Target: regulatory protein RecX from Eubacteriales (possibly a single domain of it).

Target sequence: MRQRQPGKDAEKSGDIKRARHRALHILERSDRTEKELRAKLEQNYKPEAVEDAVAYVKKYHYLDDMRYTVNYLNSRGRVKSRRQVEQELLYKKGISKEILEEALQEAEPQDEREQIRRWMEKKQIHPETASQDELRKFYLFLMRRGFRSEDILSEIRVAAF

Starting minibinder sequence: MTFAEQAVERVRREAGPDAKKAFVVFSDFIPEESRHATNAEQIEAAERIFDLIERIEEEARRQ

The two are predicted to dock like this:
Amino acid sequence: MRQRQPGKDAEKSGDIKRARHRALHILERSDRTEKELRAKLEQNYKPEAVEDAVAYVKKYHYLDDMRYTVNYLNSRGRVKSRRQVEQELLYKKGISKEILEEALQEAEPQDEREQIRRWMEKKQIHPETASQDELRKFYLFLMRRGFRSEDILSEIRVAAF
Amino acid sequence: MTFAEQAVERVRREAGPDAKKAFVVFSDFIPEESRHATNAEQIEAAERIFDLIERIEEEARRQ
């Protein structure tokens, strides 16, 4: 009978109390999504301990994807386009589309035209004197960052006309 | 007809050889017609309109 060689799975713990304490320690330092917490716990704990720890911290609201998403939208939405923030939440943070849609109803409205005005200031775009090439480059820059065409054109057009 | 083709057709019809008017016509087209256009379609339209404006300006300088 072959001795099973120690490996990552063989070294993982089933200790429920330790997994819960690790989860609480992680969340005390910073808010996390469920997907992020699971990834950290899975490094050292067996699936049954991970599931118990996640259920525990969810029950007592230490982990809450809805709260995380609303807070992310309110904070990052001040400096990034809504589209960029949504892509980060879905594809980097592991937030479900359902939670994102609900969180968008609860989050503070963001003034994306104010964000565009800040970009105009940073890039020294003066619509009343800018060349067509400068305006084209600025428009496309913002479109690729997820700003709405209508909002961009409103800011360029108002300042120029 | 694609979104970009609609934008170019409208700008050519309404602005003719006037580069500044072309930008104005395009800026009016977007809020009227973009309700179902994707971001990629709107970028393509903008690129084609700005290329058109550049050609109009180049032609004017050669005159």
């Amino acid at each position: 009978m072959r001795q099973r060689q120690p490996g990552k799975d063989a070294e993982k713990s089933g200790d429920i109390k330790r997994a819960r304490h690790r989860a609480l320690h992680i969340l005390e330092r910073s808010d996390r999504t469920e997907k992020e917490l699971r990834a950290k716990l899975e490094q050292n704990y067996k699936p049954e301990a991970v599931e118990d720890a996640v259920a525990y911290v969810k029950k007592y609201h230490y982990l809450d994807d809805m709260r995380y998403t609303v807070n992310y939208l309110n904070s990052r939405g001040r400096v990034k386009s809504r589209r960029q923030v949504e892509q980060e939440l879905l594809y980097k943070k592991g937030i479900s589309k359902e939670i994102l849609e609900e969180a968008l109803q609860e989050a503070e409205p963001q003034d994306e035209r104010e964000q565009i005005r800040r970009w105009m200031e940073k890039k020294q775009i003066h619509p009343e004197t800018a060349s067509q090439d400068e305006l084209r480059k600025f428009y496309l820059f913002l479109m690729r960052r997820g700003f709405r065409s209508e909002d961009i054109l409103s800011e360029i057009r108002v300042a120029a006309f | 007809m694609t979104f970009a083709e609609q934008a170019v057709e409208r700008v050519r019809r309404e602005a003719g050889p006037d580069a500044k008017k072309a930008f104005v016509v395009f800026s009016d087209f977007i809020p009227e017609e973009s309700r179902h256009a994707t971001n990629a379609e709107q970028i393509e339209a903008a690129e084609r309109i700005f290329d058109l404006i550049e050609r109009i300006e180049e032609e004017a300088r050669r005159q």

All structures here are computer-generated, and every effect on binding is predicted from them rather than measured.

## Mutant 1

Problem: How does predicted binding shift, if at all, when the starting binder takes p.Gln42Tyr/p.Ala46Met?

Solution: It shifts downward. Both swaps enlarge side chains on the binder's helix 3. Neither version docks convincingly, so contacts cannot explain the drop. The starting design remains the current lead.

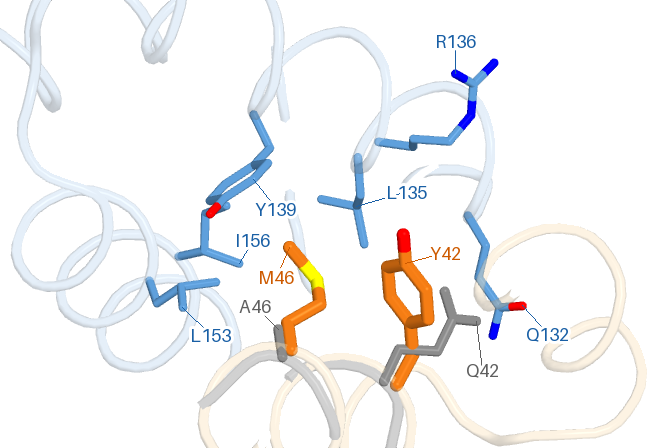
p.Gln42Tyr/p.Ala46Met with target Arg136, Tyr139 and Leu153, the old binder overlaid on the new pose (old side chains gray, new orange, target residues blue). In every panel, a dashed line is a polar contact in that particular model; a bond that most other predictions lack is treated as absent in the text.

## Mutant 2

Problem: Relative to the current lead, would p.Gln42Gly/p.Glu57Gln be expected to raise or lower binding?

Solution: Lower it, most likely. Glycine can destabilize helix 3, and glutamine removes a charge, but without a reliable pose the cause stays open.

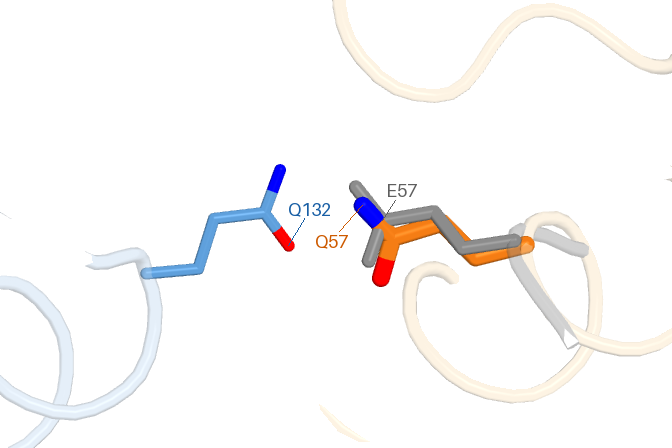
p.Glu57Gln with target Gln132, the old binder overlaid on the new pose.

## Mutant 3

Problem: Is p.Asn39Asp/p.Glu47Met predicted to be a stronger binder than the current lead, or a weaker one?

Solution: A far stronger one, and a well-defined pose appears. On binder helix 3, Asp39 forms a salt bridge with target Arg83 and touches Met143. Binder Met47 lies against target Arg136, Tyr139 and Leu140. The new acid complements a positive charge, while methionine plausibly suits that largely greasy patch better than glutamate. Either could drive the gain, and both carry forward in the new lead.

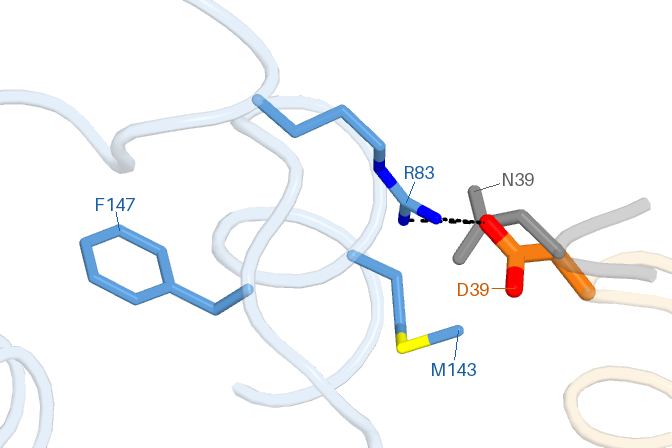
p.Asn39Asp with target Arg83, Met143 and Phe147.

## Mutant 4

Problem: After p.Phe23Met/p.Met47Ser, does the modelled binder attach better than before?

Solution: No, it attaches less well. On binder helix 2, Phe23 spans target Leu153, Ile156, Arg157 and Phe161, whereas methionine reaches only Arg157. Binder Ser47 hydrogen-bonds to target Arg136 but gives up Tyr139 and Leu140. Other contacts rearrange too, and binder Glu54 loses its salt bridge. The new hydrogen bonds apparently cannot repay the lost nonpolar packing.

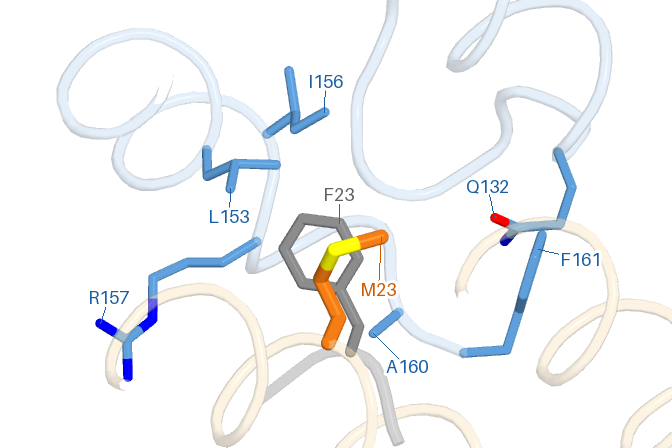
p.Phe23Met with target Leu153, Ile156, Arg157 and Phe161.

## Mutant 5

Problem: With p.Asp39Ser/p.Met47Glu, is the binder predicted to hold on any differently?

Solution: Yes, it loses much of its hold, and the pose becomes uncertain. Serine lacks the charge to pair with target Arg83, and glutamate returns a charge to the spot facing target Tyr139 and Leu140. This supports the value of the Asp39 and Met47 pair without separating their contributions.

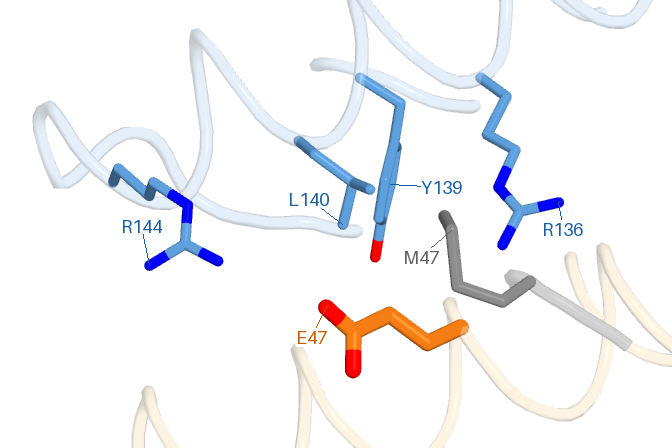
p.Met47Glu with target Arg136, Tyr139 and Leu140.

## Mutant 6

Problem: Which way, if any, does p.Phe50Leu/p.Glu54Asp move predicted binding?

Solution: Sharply downward, leaving no dependable pose. In the current lead, Phe50 rests on target Leu135, Arg136 and Tyr139, while Glu54 touches target Gln132 and pairs with Arg136. Both helix 3 swaps keep the general chemistry but shorten the side chain, suggesting that reach or shape matters here.

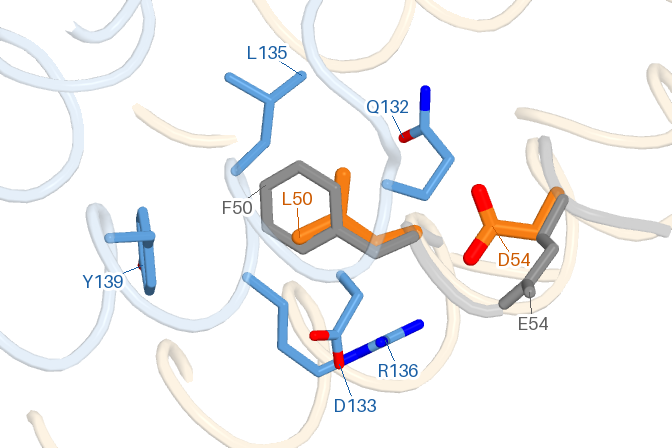
p.Phe50Leu/p.Glu54Asp overlaid on the earlier pose, with target Gln132, Leu135, Arg136 and Tyr139.

## Mutant 7

Problem: Should we expect p.Phe26His/p.Glu57Met to raise or lower binding against the current lead?

Solution: Lower it, most likely by a lot. Binder His26 still meets target Leu153, but its polar ring is probably a poorer partner than phenylalanine. Binder Met57 loses glutamate's marginal contact with target Gln132. Helix 2 also gains and loses contacts, with binder Phe23 leaving target Leu153 and binder Ile30 leaving target Glu150.

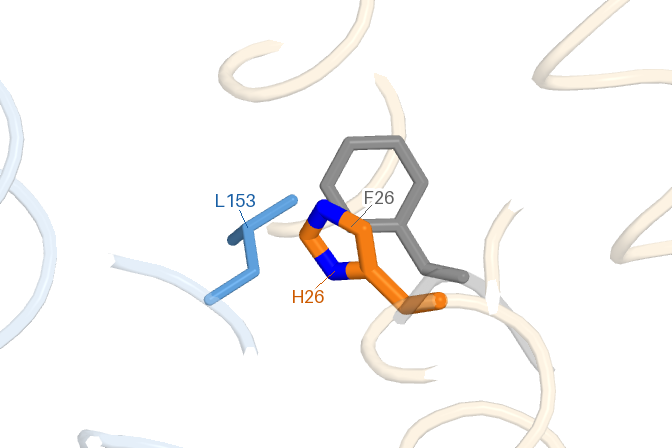
p.Phe26His with target Leu153.

## Mutant 8

Problem: Which better describes p.Val24Trp/p.Asp51Gln in the predictions, stronger than the current lead or weaker?

Solution: Neither; it binds about equivalently. Binder Trp24 covers target Arg157 and Phe161, as valine does. Gln51 gives up aspartate's salt bridge to target Arg136, and binder Glu54 loses its bridge too. Either those bridges are dispensable or the larger ring compensates. The current lead stays.

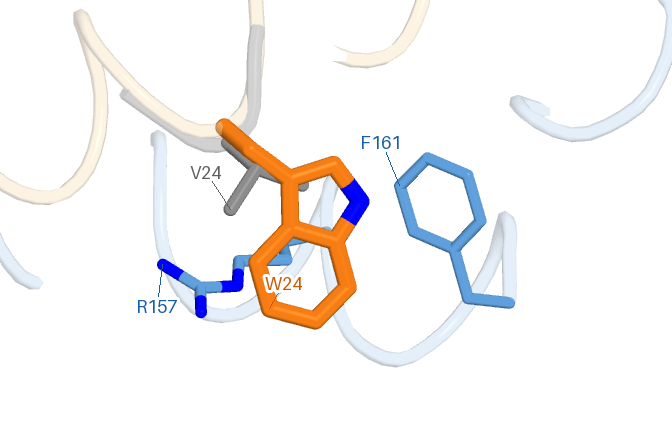
p.Val24Trp with target Arg157 and Phe161.

## Mutant 9

Problem: Is the binder expected to attach better after p.Ile30Ala/p.Glu57Phe?

Solution: No, it attaches far less well. Ile30 on binder helix 2 nestles against target Ser149, Glu150 and Leu153, while alanine makes no lasting contact. Binder Phe57 only grazes target Gln132, just as glutamate does. The missing isoleucine bulk is the more visible explanation, though the swaps are not tested apart.

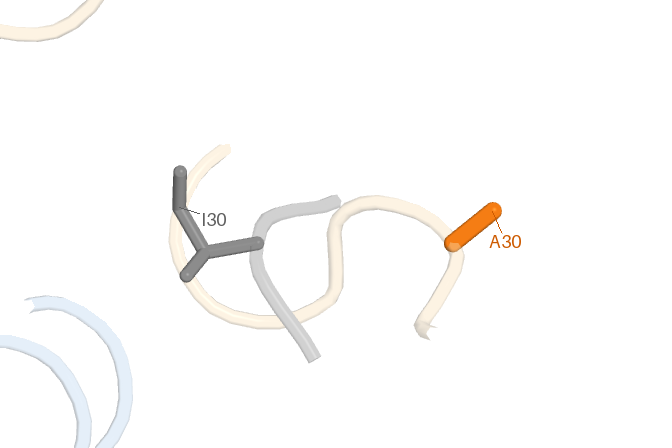
p.Ile30Ala, the old binder overlaid on the new pose, with no target residue near enough to draw.

## Mutant 10

Problem: If we swap in p.Gln42Phe/p.Phe50Glu, does the predicted hold change?

Solution: Yes, it weakens greatly, and the binder docks differently. Position 42 moves from target Ser149 to Arg136, Tyr139 and Leu140, the patch that binder Met47 occupies in the current lead. Binder Glu50 hydrogen-bonds to target Ser149 instead. A charge seems ill suited to replace the ring against target Leu135 and Tyr139.

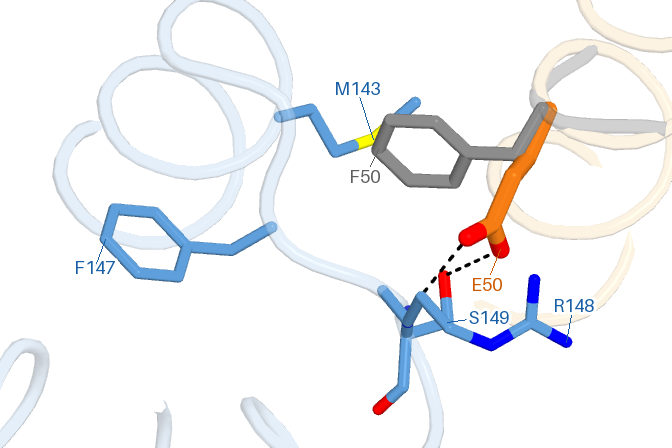
p.Phe50Glu with target Met143, Phe147 and Ser149, the old binder overlaid on the new pose.

## Mutant 11

Problem: How does computed binding shift, if at all, with p.Lys21Leu/p.Pro31Ala?

Solution: It shifts upward. The contacts do not show why: binder position 21 has no steady target partner before or after, and Ala31 touches target Glu150 as proline does. Leucine and alanine both favor helices, so they may steady helix 2. Both swaps join the current lead.

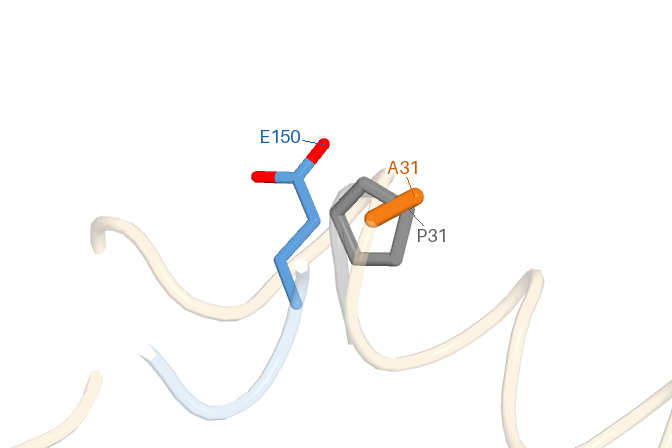
p.Pro31Ala with target Glu150.

## Mutant 12

Problem: Relative to the current lead, would p.Ile30Asn/p.Asp51Trp be expected to raise or lower binding?

Solution: Lower it, most likely. Binder Asn30 keeps target Leu153 but loses Ser149 and Glu150, and binder Ala31 also leaves Glu150. Trp51 merely brushes target Arg136, where aspartate forms a salt bridge. As with alanine, the result fits a preference for a substantial nonpolar side chain at binder position 30.

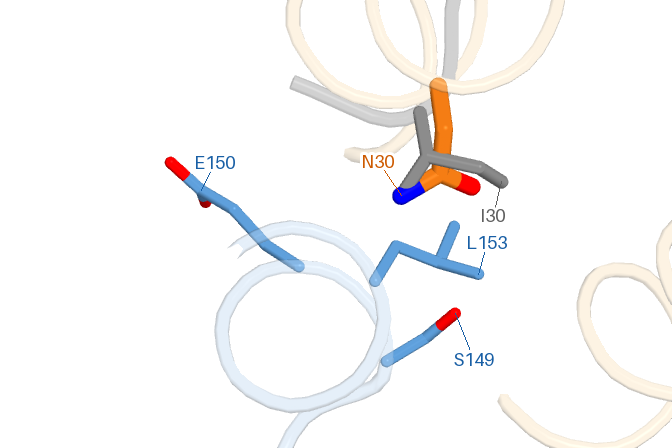
p.Ile30Asn with target Ser149, Glu150 and Leu153.

## Mutant 13

Problem: Does p.Gln42Tyr/p.Asp51Lys make a stronger or a weaker predicted binder than the current lead?

Solution: A weaker one. Binder Tyr42 keeps the contact with target Ser149 and adds a backbone hydrogen bond with Tyr139. Lys51, however, replaces a salt bridge with a positive charge that target Arg136 may repel, and it finds no stable partner.

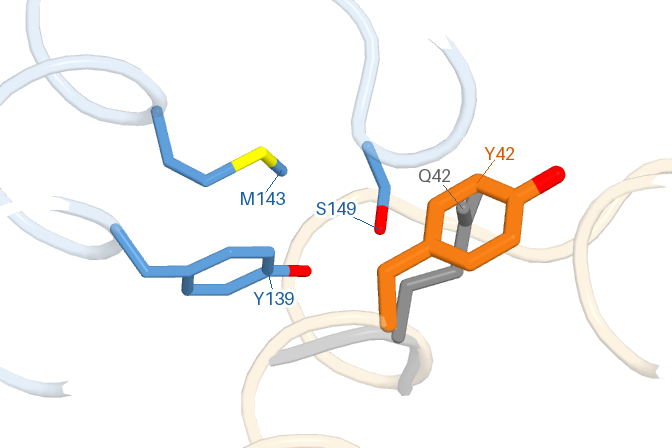
p.Gln42Tyr with target Tyr139, Met143 and Ser149.

## Mutant 14

Problem: After p.Phe26Val/p.Asp51Glu, does the modelled binder attach better?

Solution: No, it attaches less well. Binder Val26 hardly reaches target Leu153, which phenylalanine covers. Binder Glu51 keeps the negative charge yet only skims target Arg136. Since mutant 8 tolerates losing that bridge, the smaller side chain at 26 is the likelier cause.

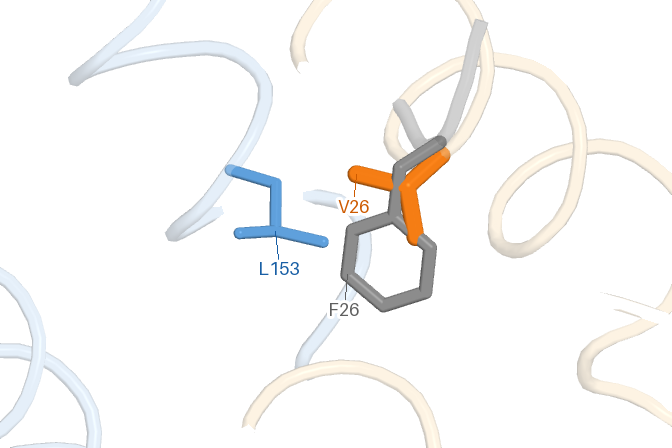
p.Phe26Val with target Leu153.

## Mutant 15

Problem: With p.Phe50Leu/p.Glu57Leu, is the binder predicted to hold on any differently?

Solution: Yes, it holds far more weakly, with no settled pose. Binder Glu57 has little contact to lose, whereas Phe50 sits against target Leu135, Arg136 and Tyr139. Leucine may be unable to replace that broad, flat ring, this time even with Glu54 retained.

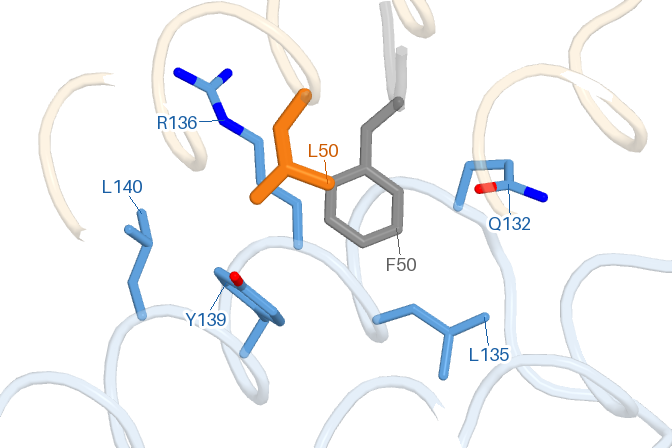
p.Phe50Leu with target Leu135, Arg136 and Tyr139.

## Mutant 16

Problem: What shift in predicted binding, if any, follows p.Asp39Ile/p.Phe50Leu?

Solution: A large downward one, and docking again becomes unreliable. Isoleucine cannot form the salt bridge to target Arg83. Every mutant carrying Leu50 loses its pose, which points to the binder's Phe50 as an anchor, although a second swap always accompanies it.

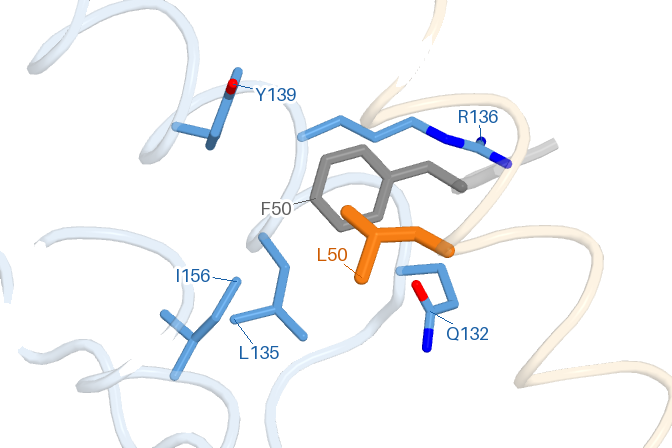
p.Phe50Leu with target Leu135, Arg136, Tyr139 and Ile156.

## Mutant 17

Problem: Would p.Ala46Gln/p.Glu54Val be expected to raise or lower binding relative to the current lead?

Solution: Lower it steeply, most likely, and no trustworthy pose remains. Binder Ala46 fits against target Tyr139, where glutamine may be too bulky. Valine at 54 cannot pair with target Arg136 and is also a poorer helix former than glutamate.

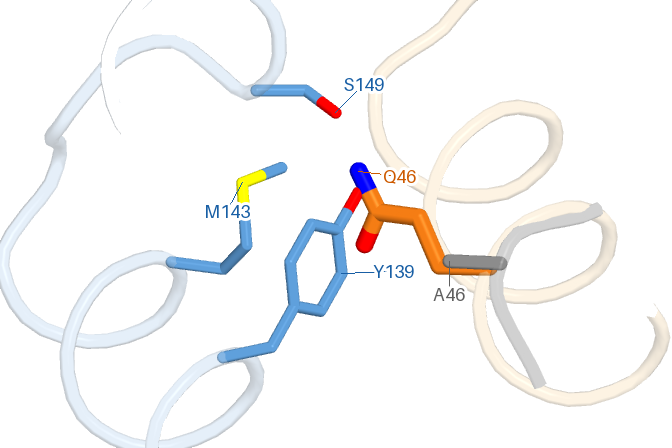
p.Ala46Gln overlaid on the earlier pose, with target Tyr139, Met143 and Ser149.

## Mutant 18

Problem: Is p.Phe26Tyr/p.Glu57Pro predicted to be stronger than the current lead, or weaker?

Solution: Far weaker, with no clear pose. Tyrosine adds a hydroxyl to the ring facing target Leu153, and proline probably disrupts binder helix 3. Either could be responsible.

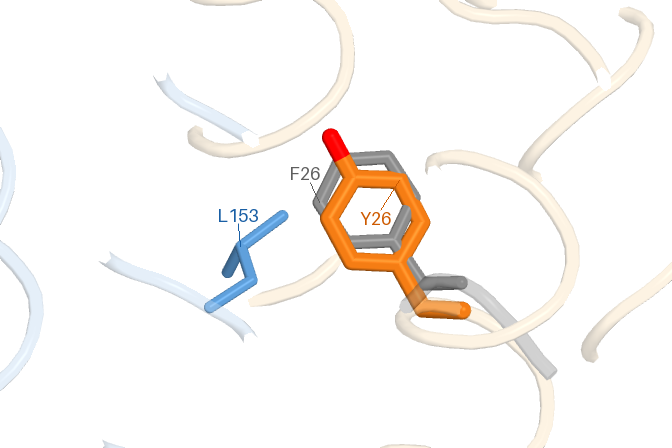
p.Phe26Tyr with target Leu153.

## What the predictions favor

The best design is mutant 11, which carries p.Lys21Leu/p.Pro31Ala/p.Asn39Asp/p.Glu47Met. It has a confident modelled interface and is predicted to bind far better than the start.

Final sequence: MTFAEQAVERVRREAGPDAKLAFVVFSDFIAEESRHATDAEQIEAAMRIFDLIERIEEEARRQ

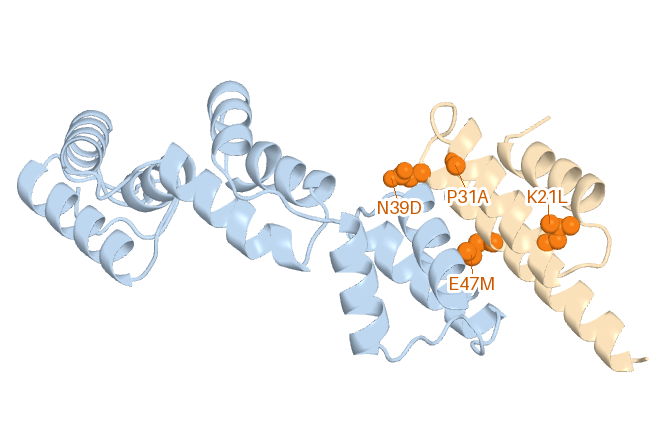
The final complex, with the target pale blue, the binder pale orange and the side chains that differ from the start as orange spheres.

The predictions favor two binder helices with nonpolar cores of contact and acids beside them. Because swaps always come in pairs, preferences at single positions are inferences.

On binder helix 3, they favor an aromatic Phe50 and a long, nonpolar Met47 over target Leu135, Arg136, Tyr139 and Leu140, with a small Ala46 against Tyr139. Binder Asp39 supplies the acid for target Arg83. Binder Asp51 and Glu54 pair with target Arg136, though one mutant loses both bridges at no net predicted cost.

On binder helix 2, they favor large hydrophobic side chains, Phe23, Phe26 and Ile30, around target Leu153, with Phe23 extending to Ile156, Arg157 and Phe161. Binder Asp28 pairs with target Arg157 but is never varied. Position 24 appears to accept valine or tryptophan, and Leu21 with Ala31 is preferred to lysine with proline.

The predictions argue against shrinking the hydrophobic anchors or making them polar, removing the acid at binder position 39, crowding position 46, and placing a positive charge opposite target Arg136. Binder Glu57 is also best left alone: it has little target contact, yet every mutant that replaces it fares worse.